Mutating a minibinder against a Microvirga response regulatory protein

The target is a response regulatory domain-containing protein from Microvirga.

Target sequence: MTTHATSRPLVLVLEDEALIALNLQDELQDAGYDVAGPFTTCAAALEWLGTETPGAAILDAALKDGPCREIALELGRREVPFLIYSGHHEDRQLLAEFQHITWIEKPVPSVVLVEACRQLLIGCP

Starting binder sequence: SVEEAIEEALELIEEILDIILSQPRPNRSDLSLVQFVREVVENENLNEYEAYRLVKALRRFKRRVERRQRAQQ

Predicted structure:
């Protein structure tokens, strides 16, 4: 059966490395998700969140304009599940209030991030 | 060479943009991503390894955009 209607879960992505962003979007779209972004700055992502809400998010812990703390707080307020993808242990100090969130340490294959994202969306409630 | 990889990346970016913008409703994620990658290619000092890895990723992206275009028709 062919259908036109697709309601693909929307995943917000904050990532400022082009190769990682390309691979991640490719893997997410292959898995049946749409991608918001990728956003390379916290400011751009906050602006987007002013008018949109994703179903889940993958957050680089630190972008070129600083740590993603305000994004994480806003997602938490909206009860949007998210994970943090971090390349430096120092990021845990900057975002210490989010230690209960799933943290994935760079580098990992993009498929690991996609599977973690799937678990966020399936992991109900 | 790095110069050759950058030239190919820019050519792929233009091809991807043409496909995206030819759609009745261009995909915002695809458009945002290709524009971001163009900024990286134009403004950052990529080494040869990074540039060729990016070319390979852009080729995959182009195939995905083409597949999405067919699904809209």
């Amino acid at each position: 059966m062919t259908t036109h209607a697709t309601s693909r879960p929307l995943v917000l992505v904050l990532e400022d490395e082009a190769l990682i962003a390309l691979n991640l979007q490719d893997e997410l779209q292959d898995a049946g998700y749409d991608v918001a972004g990728p956003f390379t700055t916290c400011a751009a992502a906050l602006e987007w969140l002013g008018t949109e809400t994703p179903g889940a998010a993958i957050l680089d812990a630190a972008l070129k304009d600083g740590p993603c703390r305000e994004i994480a707080l806003e997602l938490g307020r909206r009860e949007v599940p998210f994970l943090i993808y971090s390349g430096h242990h120092e990021d845990r100090q900057l975002l210490a209030e989010f230690q209960h969130i799933t943290w994935i340490e760079k580098p990992v294959p993009s498929v690991v991030l996609v599977e973690a994202c799937r678990q966020l969306l399936i992991g109900c409630p | 060479s790095v110069e050759e990889a950058i030239e190919e990346a820019l050519e792929l970016i233009e091809e991807i943009l043409d496909i995206i913008l030819s759609q009745p409703r261009p995909n915002r994620s695809d458009l945002s991503l290709v524009q971001f990658v163009r900024e990286v290619v134009e403004n950052e000092n990529l080494n040869e390894y990074e540039a060729y890895r990016l070319v390979k990723a852009l080729r995959r992206f182009k195939r995905r955009v083409e597949r999405r275009q067919r699904a809209q028709q």

All structures and binding effects described here are predicted by computation, and none has been measured.

What happens on changing the binder's leucine 54 to phenylalanine, at a helix 3 position that only grazes target Ala18, Leu19 and Leu22? The mutant scores far above the starting design and becomes the parent. Phe54 packs against target Ala18 and Leu19, so the larger ring probably fills hydrophobic space that leucine leaves open.

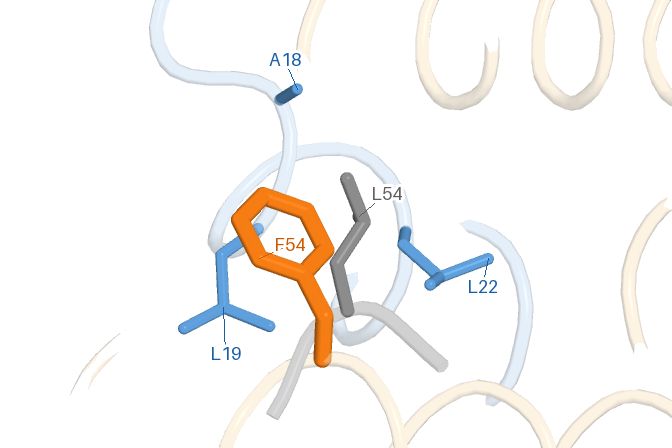
Leucine 54 to phenylalanine, with the old side chain gray, the new one orange, and target Ala18, Leu19 and Leu22 blue. Dashes in these pictures mark polar contacts in a single prediction; some don't hold up in repeat predictions, and the text doesn't count them.

In binder helix 2, Leu33 rests against target Ala21, Leu22, Gln25 and Pro38, and Phe36 against target Asp16, Ala18 and Thr40. What comes of changing leucine 33 to tryptophan and phenylalanine 36 to leucine? The pair is heavily disfavored by the calculation. No reliable bound arrangement emerges. Tryptophan may crowd its site, or leucine may cover too little surface, but the two effects cannot be separated.

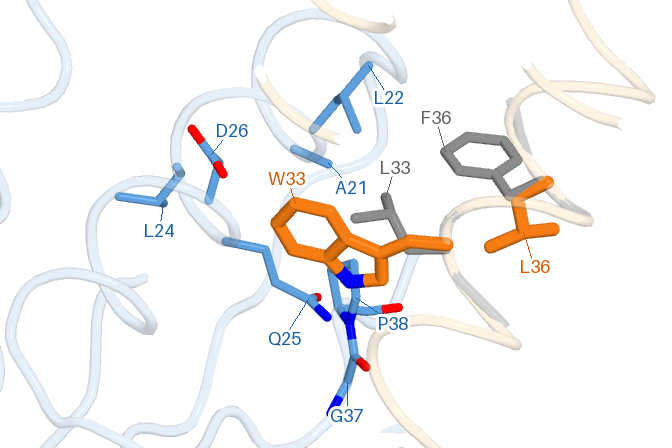
Leucine 33 to tryptophan and phenylalanine 36 to leucine, overlaid on the parent's pose near target Ala21, Leu22, Gln25 and Pro38.

How does the binder fare on changing arginine 53 to leucine, where helix 3 meets target Leu19? It scores about level with the parent, which is retained. Leu53 also touches target Leu19, suggesting that this contact needs the hydrocarbon part of arginine more than its charge.

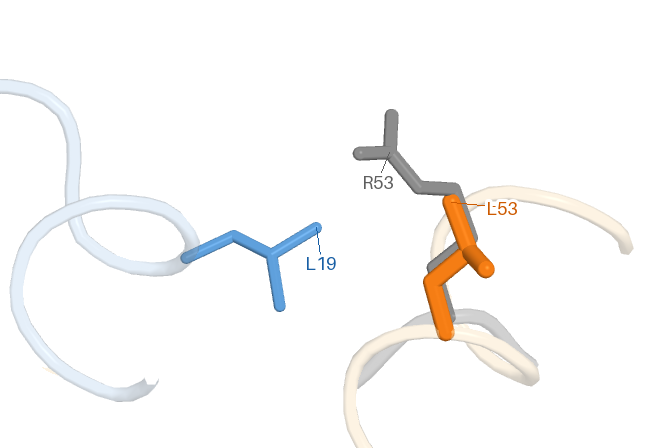
Arginine 53 to leucine beside target Leu19.

Farther along helix 3, binder Arg64 forms salt bridges with target Asp26, Glu27 and Asp30. What follows from mutating arginine 64 to phenylalanine? The mutant is expected to be a much weaker binder. Its ring lies against target Gln29 but cannot pair with the acidic side chains, a likely cause of the drop.

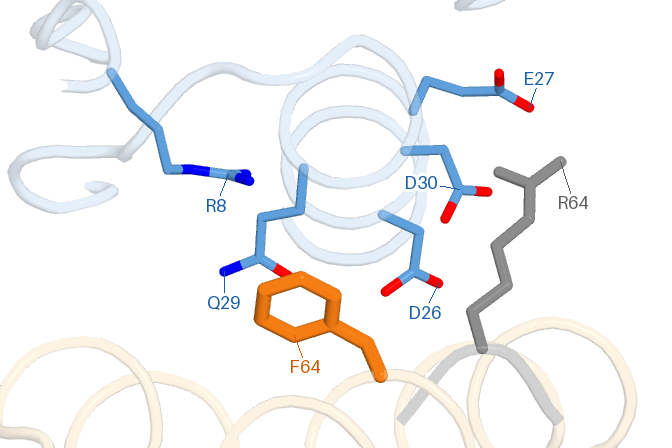
Arginine 64 to phenylalanine near target Asp26, Glu27, Gln29 and Asp30.

What about alanine 57 to tyrosine, replacing a methyl group in binder helix 3 that touches target Leu22? This comes out far behind in the prediction. The binder cannot be placed on the target with confidence, possibly because the long, rigid ring does not fit between them.

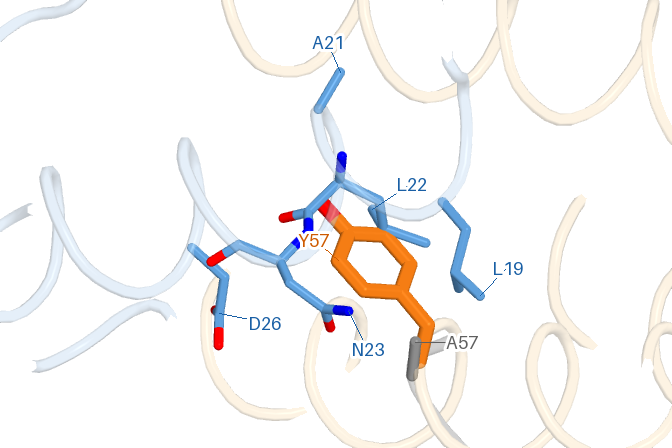
Alanine 57 to tyrosine, overlaid on the parent's pose near target Leu19, Leu22, Asn23 and Asp26.

Ser32, in binder helix 2, has no consistent contact with the target. What is the effect of serine 32 to arginine? The mutant is superior by the score and becomes the parent, with Phe54 retained. Arg32 lies along target Gly37, Pro38 and Phe39, so its length appears to extend the interface over a loop beyond serine's reach.

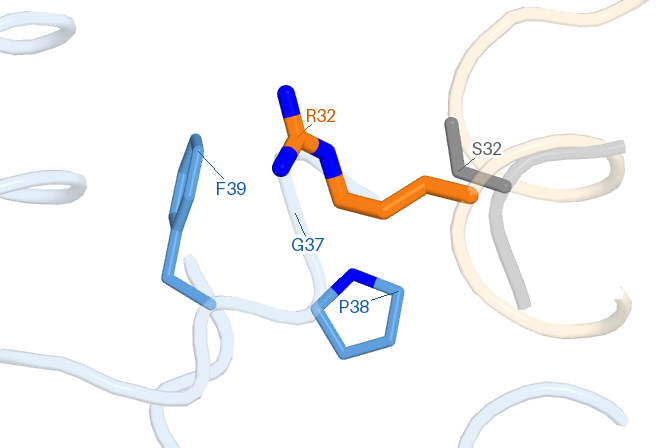
Serine 32 to arginine beside target Gly37, Pro38 and Phe39.

One turn away, binder Phe36 now covers target Asp16, Glu17, Ala18 and Thr40. How does phenylalanine 36 to arginine compare? It scores far below the parent. Arg36 touches target Thr40 and hydrogen bonds to the backbone of target Glu15, but the ring's other contacts vanish, as does the loop packing of binder Arg32. Despite the nearby acids, this site seems to prefer a broad ring to a positive charge.

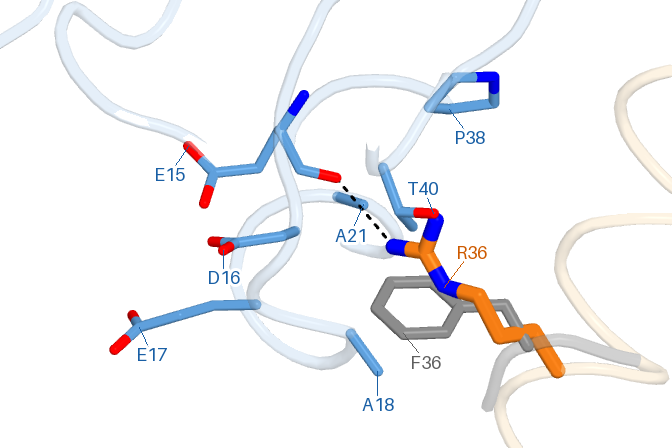
Phenylalanine 36 to arginine near target Glu15, Asp16, Glu17, Ala18 and Thr40.

Binder Leu21, in helix 1, makes no lasting target contact, while Ala57 touches target Leu22. What results from leucine 21 to lysine together with alanine 57 to glycine? The prediction is essentially unchanged, and neither is kept. Lys21 also lacks a steady partner, and Gly57 only brushes target Leu22 and Asn23, suggesting that alanine's methyl group contributes little.

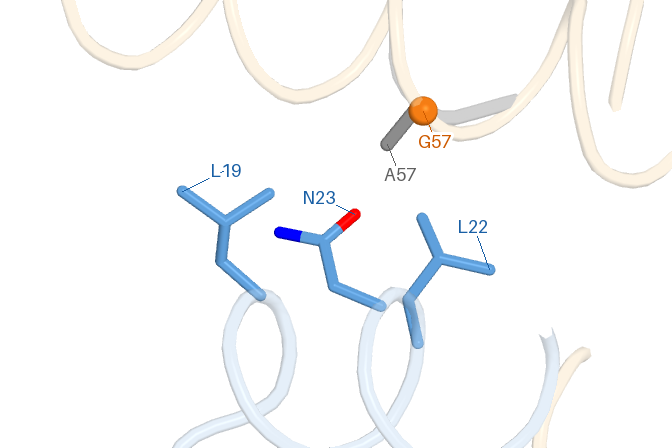
Alanine 57 to glycine near target Leu19, Leu22 and Asn23.

On helix 3, binder Arg60 pairs with target Glu27, and binder Arg64 with target Asp26 and Asp30. Where does a mutant combining arginine 60 to tyrosine and arginine 64 to asparagine land? It is inferior by the score. Tyr60 hardly reaches target Asp26, while Asn64 hydrogen bonds to it and binder Arg68 gains a salt bridge to it. These contacts probably repay only part of the lost charge pairing.

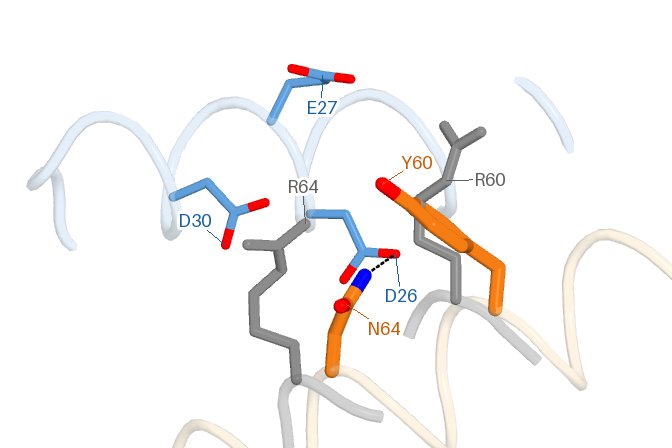
Arginine 60 to tyrosine and arginine 64 to asparagine near target Asp26, Glu27 and Asp30.

In the same helix, binder Arg53 touches target Leu19, and binder Phe61 touches target Leu22 and Asp26. What do arginine 53 to leucine and phenylalanine 61 to methionine do together? They come out about even with the parent and are not adopted. Leu53 still meets target Leu19 and Met61 still meets target Leu22, which may preserve enough hydrophobic packing.

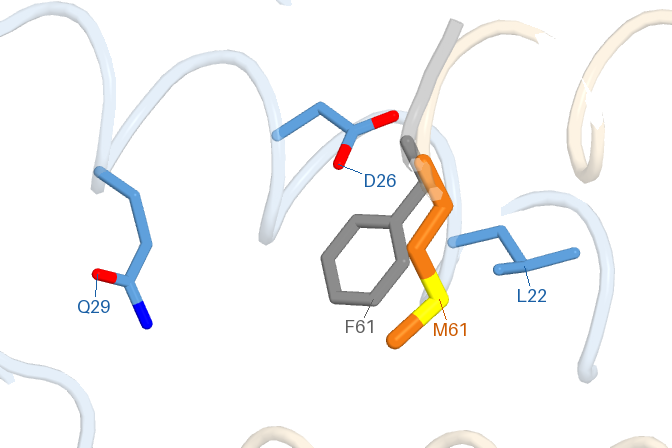
Phenylalanine 61 to methionine near target Leu22, Asp26 and Gln29.

Ser29, in binder helix 2, hydrogen bonds to target Gln25 and to the backbone of target Val35, against which it also packs. How does serine 29 to glutamine fare? It is strongly disfavored by the calculation. Gln29 bonds to the backbone of target Gly37 instead, and binder Arg32 loses its packing on target Gly37 and Pro38. The longer side chain seems to disturb a close polar fit.

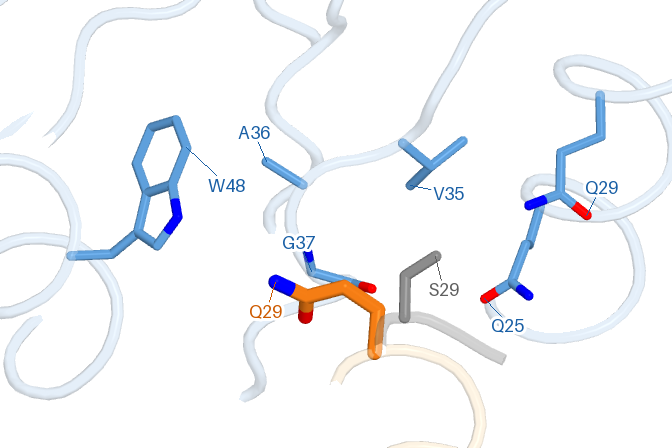
Serine 29 to glutamine near target Gln25, Val35 and Gly37.

What if the binder's contact with target Leu22 is altered by mutating alanine 57 to leucine? The score is about the same, so alanine stays. Leu57 reaches target Asn23 as well as Leu22. The site apparently has room for a moderately larger side chain, though the added contact brings no predicted gain.

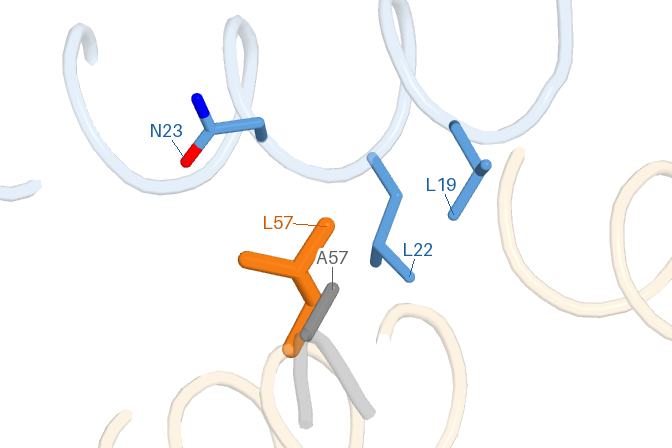
Alanine 57 to leucine near target Leu19, Leu22 and Asn23.

How does serine 29 to isoleucine compare, given that this binder serine bonds to target Gln25 and Val35? The mutant comes out far behind the parent. Ile29 only skims target Gln25, Val35 and Gly37, and binder Arg32 again loses part of its loop contact. The likely cost is giving up hydrogen bonds without gaining firm packing.

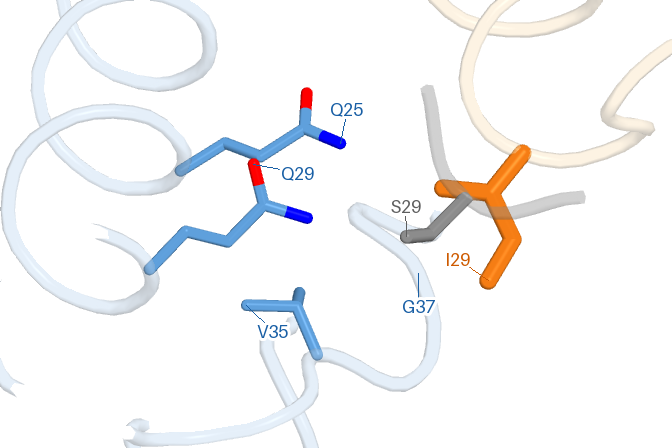
Serine 29 to isoleucine near target Gln25, Gln29, Val35 and Gly37.

Binder Ser29 bonds to target Gln25 and Val35, and binder Arg68, late in helix 3, to target Gln29. What comes of serine 29 to tyrosine with arginine 68 to leucine? The calculation has no clear preference, and the parent stands. Tyr29 lies along target Val35, Ala36 and Gly37 and hydrogen bonds to target Trp48, while Leu68 has no regular partner. The ring's new contacts may offset the losses, though neither mutation is tested alone.

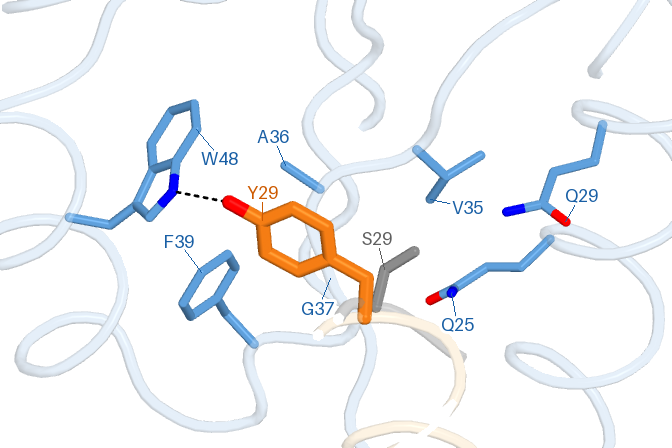
Serine 29 to tyrosine near target Val35, Ala36, Gly37 and Trp48.

Binder Phe54 covers target Ala18 and Leu19, and binder Ala57 meets target Leu22. What happens with phenylalanine 54 to methionine and alanine 57 to valine? The mutant is expected to be a far weaker binder. Met54 keeps target Leu19 but loses Ala18, and Val57 touches target Leu22 and Asn23. Losing the ring is a plausible cause, given its earlier benefit, but valine, which is less suited to helices, could contribute.

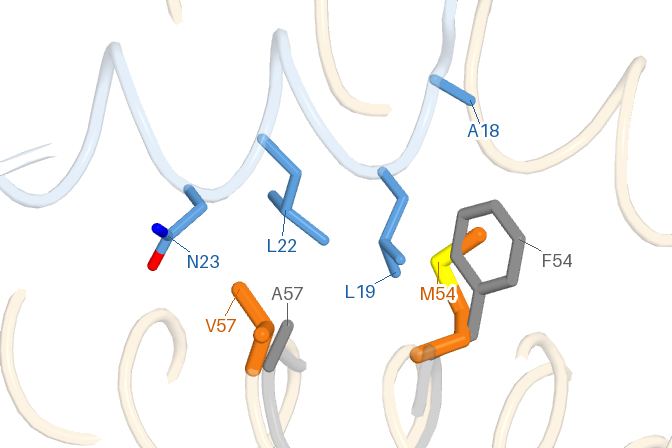
Phenylalanine 54 to methionine and alanine 57 to valine near target Ala18, Leu19, Leu22 and Asn23.

Now that the parent carries Arg32, how does arginine 53 to leucine fare alone at the contact with target Leu19? It again scores about level and is not kept. Leu53 preserves that contact, so either side chain seems adequate here.

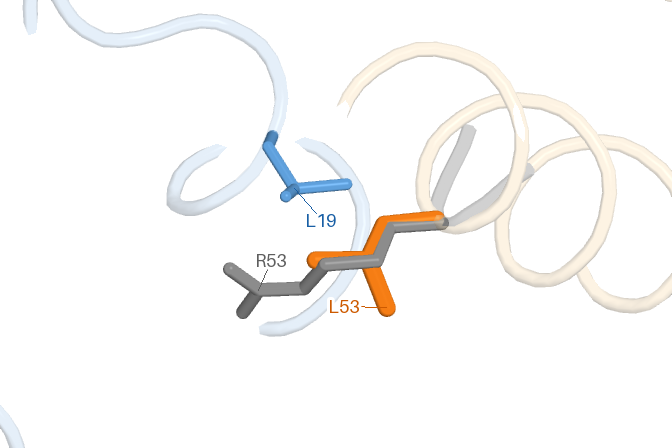
Arginine 53 to leucine next to target Leu19.

The binder's own Asp30, in helix 2, hydrogen bonds to target Gln25 and Gln29. What is the effect of aspartate 30 to glutamine? The mutant is far inferior by the score. Gln30 bonds only to target Gln29, and binder Arg68 loses its bond to that residue. The extra length may fit poorly, but the contacts alone do not explain so large a drop.

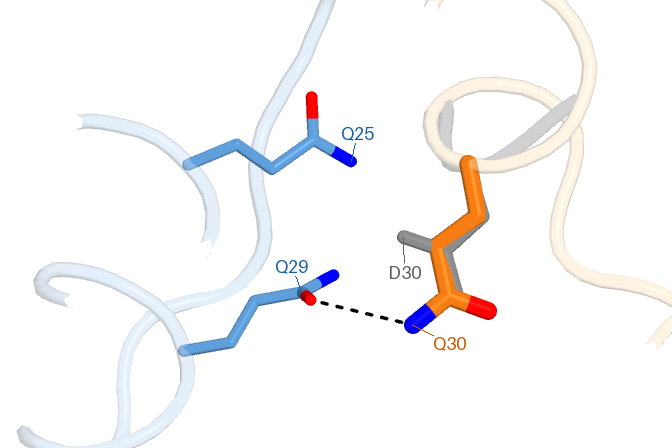
Aspartate 30 to glutamine near target Gln25 and Gln29.

In the same helix, binder Ser29 bonds to target Gln25 and Val35, and binder Leu33 sits among target Ala21, Leu22, Gln25 and Pro38. How does serine 29 to leucine fare alongside leucine 33 to tyrosine? The mutant scores far below the parent. The binder shifts on the target: its Leu29 meets target Leu10 and Asp34, its Tyr33 keeps only target Leu22 and Gln25, and its Asp30 loses both hydrogen bonds. Either larger side chain could be pushing the helix out of place.

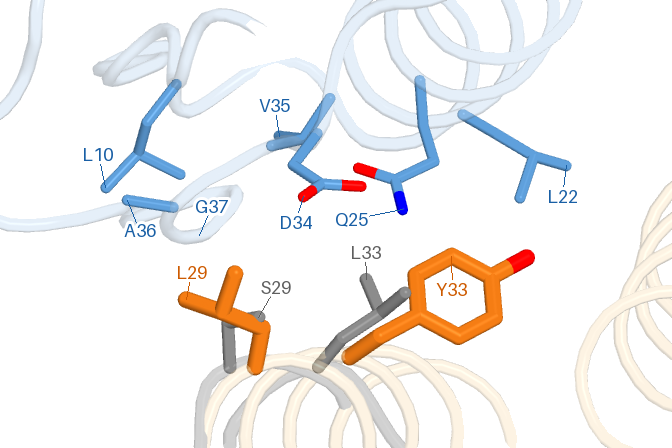
Serine 29 to leucine and leucine 33 to tyrosine, with the parent overlaid on the mutant's pose near target Leu10, Leu22, Gln25 and Asp34.

With binder Asp30 bonded to target Gln25 and Gln29, and binder Phe61 against target Leu22 and Asp26, what follows from aspartate 30 to asparagine and phenylalanine 61 to tyrosine? The pair is favored by the calculation, and both are kept. Asn30 bonds to target Gln29, Tyr61 keeps the ring's contacts, and binder Arg68 gains salt bridges to target Asp26 and Asp30. Those bridges may help, but neither mutation can be credited alone. Asparagine gives up the bond to target Gln25 just as glutamine does, so that bond is probably not essential.

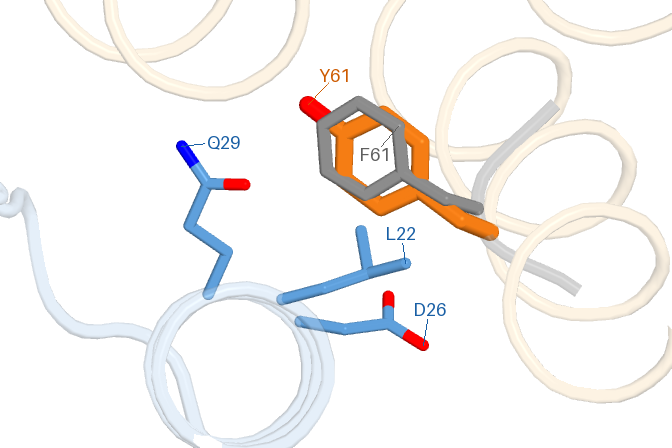
Phenylalanine 61 to tyrosine near target Leu22, Asp26 and Gln29.

This last mutant is the best design overall and is predicted to be a far stronger binder than the start. It carries leucine 54 to phenylalanine, serine 32 to arginine, aspartate 30 to asparagine and phenylalanine 61 to tyrosine.

Final binder sequence: SVEEAIEEALELIEEILDIILSQPRPNRSNLRLVQFVREVVENENLNEYEAYRFVKALRRYKRRVERRQRAQQ

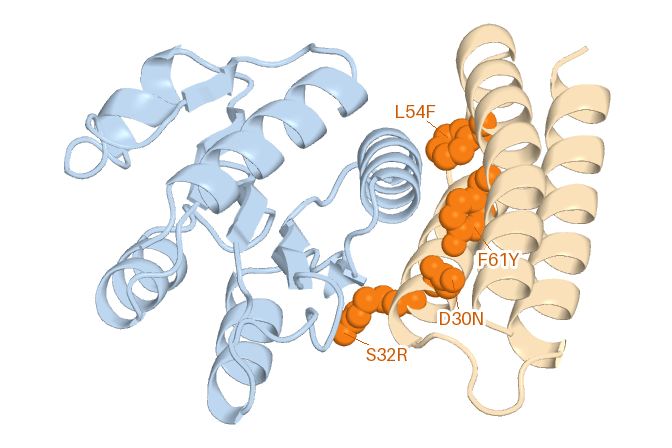
The final complex, with the target pale blue, the binder pale orange, and the side chains that differ from the start as orange spheres.

The predictions favor a binder whose helices 2 and 3 cover the hydrophobic patch around target Ala18, Leu19 and Leu22, with phenylalanine at binder positions 36 and 54, leucine at 33, and a ring or methionine at 61. Around that core, they favor arginine at binder position 32, reaching the target loop from Gly37 to Phe39, and arginines along helix 3, notably at 64, facing target Asp26, Glu27 and Asp30. Short hydrogen-bonding side chains suit binder positions 29 and 30, although a double mutant with tyrosine at 29 holds level. Position 53 accepts arginine or leucine, and 57 accepts glycine, alanine or leucine.

The predictions disfavor glutamine or isoleucine at binder position 29, glutamine at 30, arginine at 36, tyrosine at 57, and loss of the charge at 64. Large rings at 33, and methionine at 54 with valine at 57, also look best avoided, though that evidence comes only from double mutants.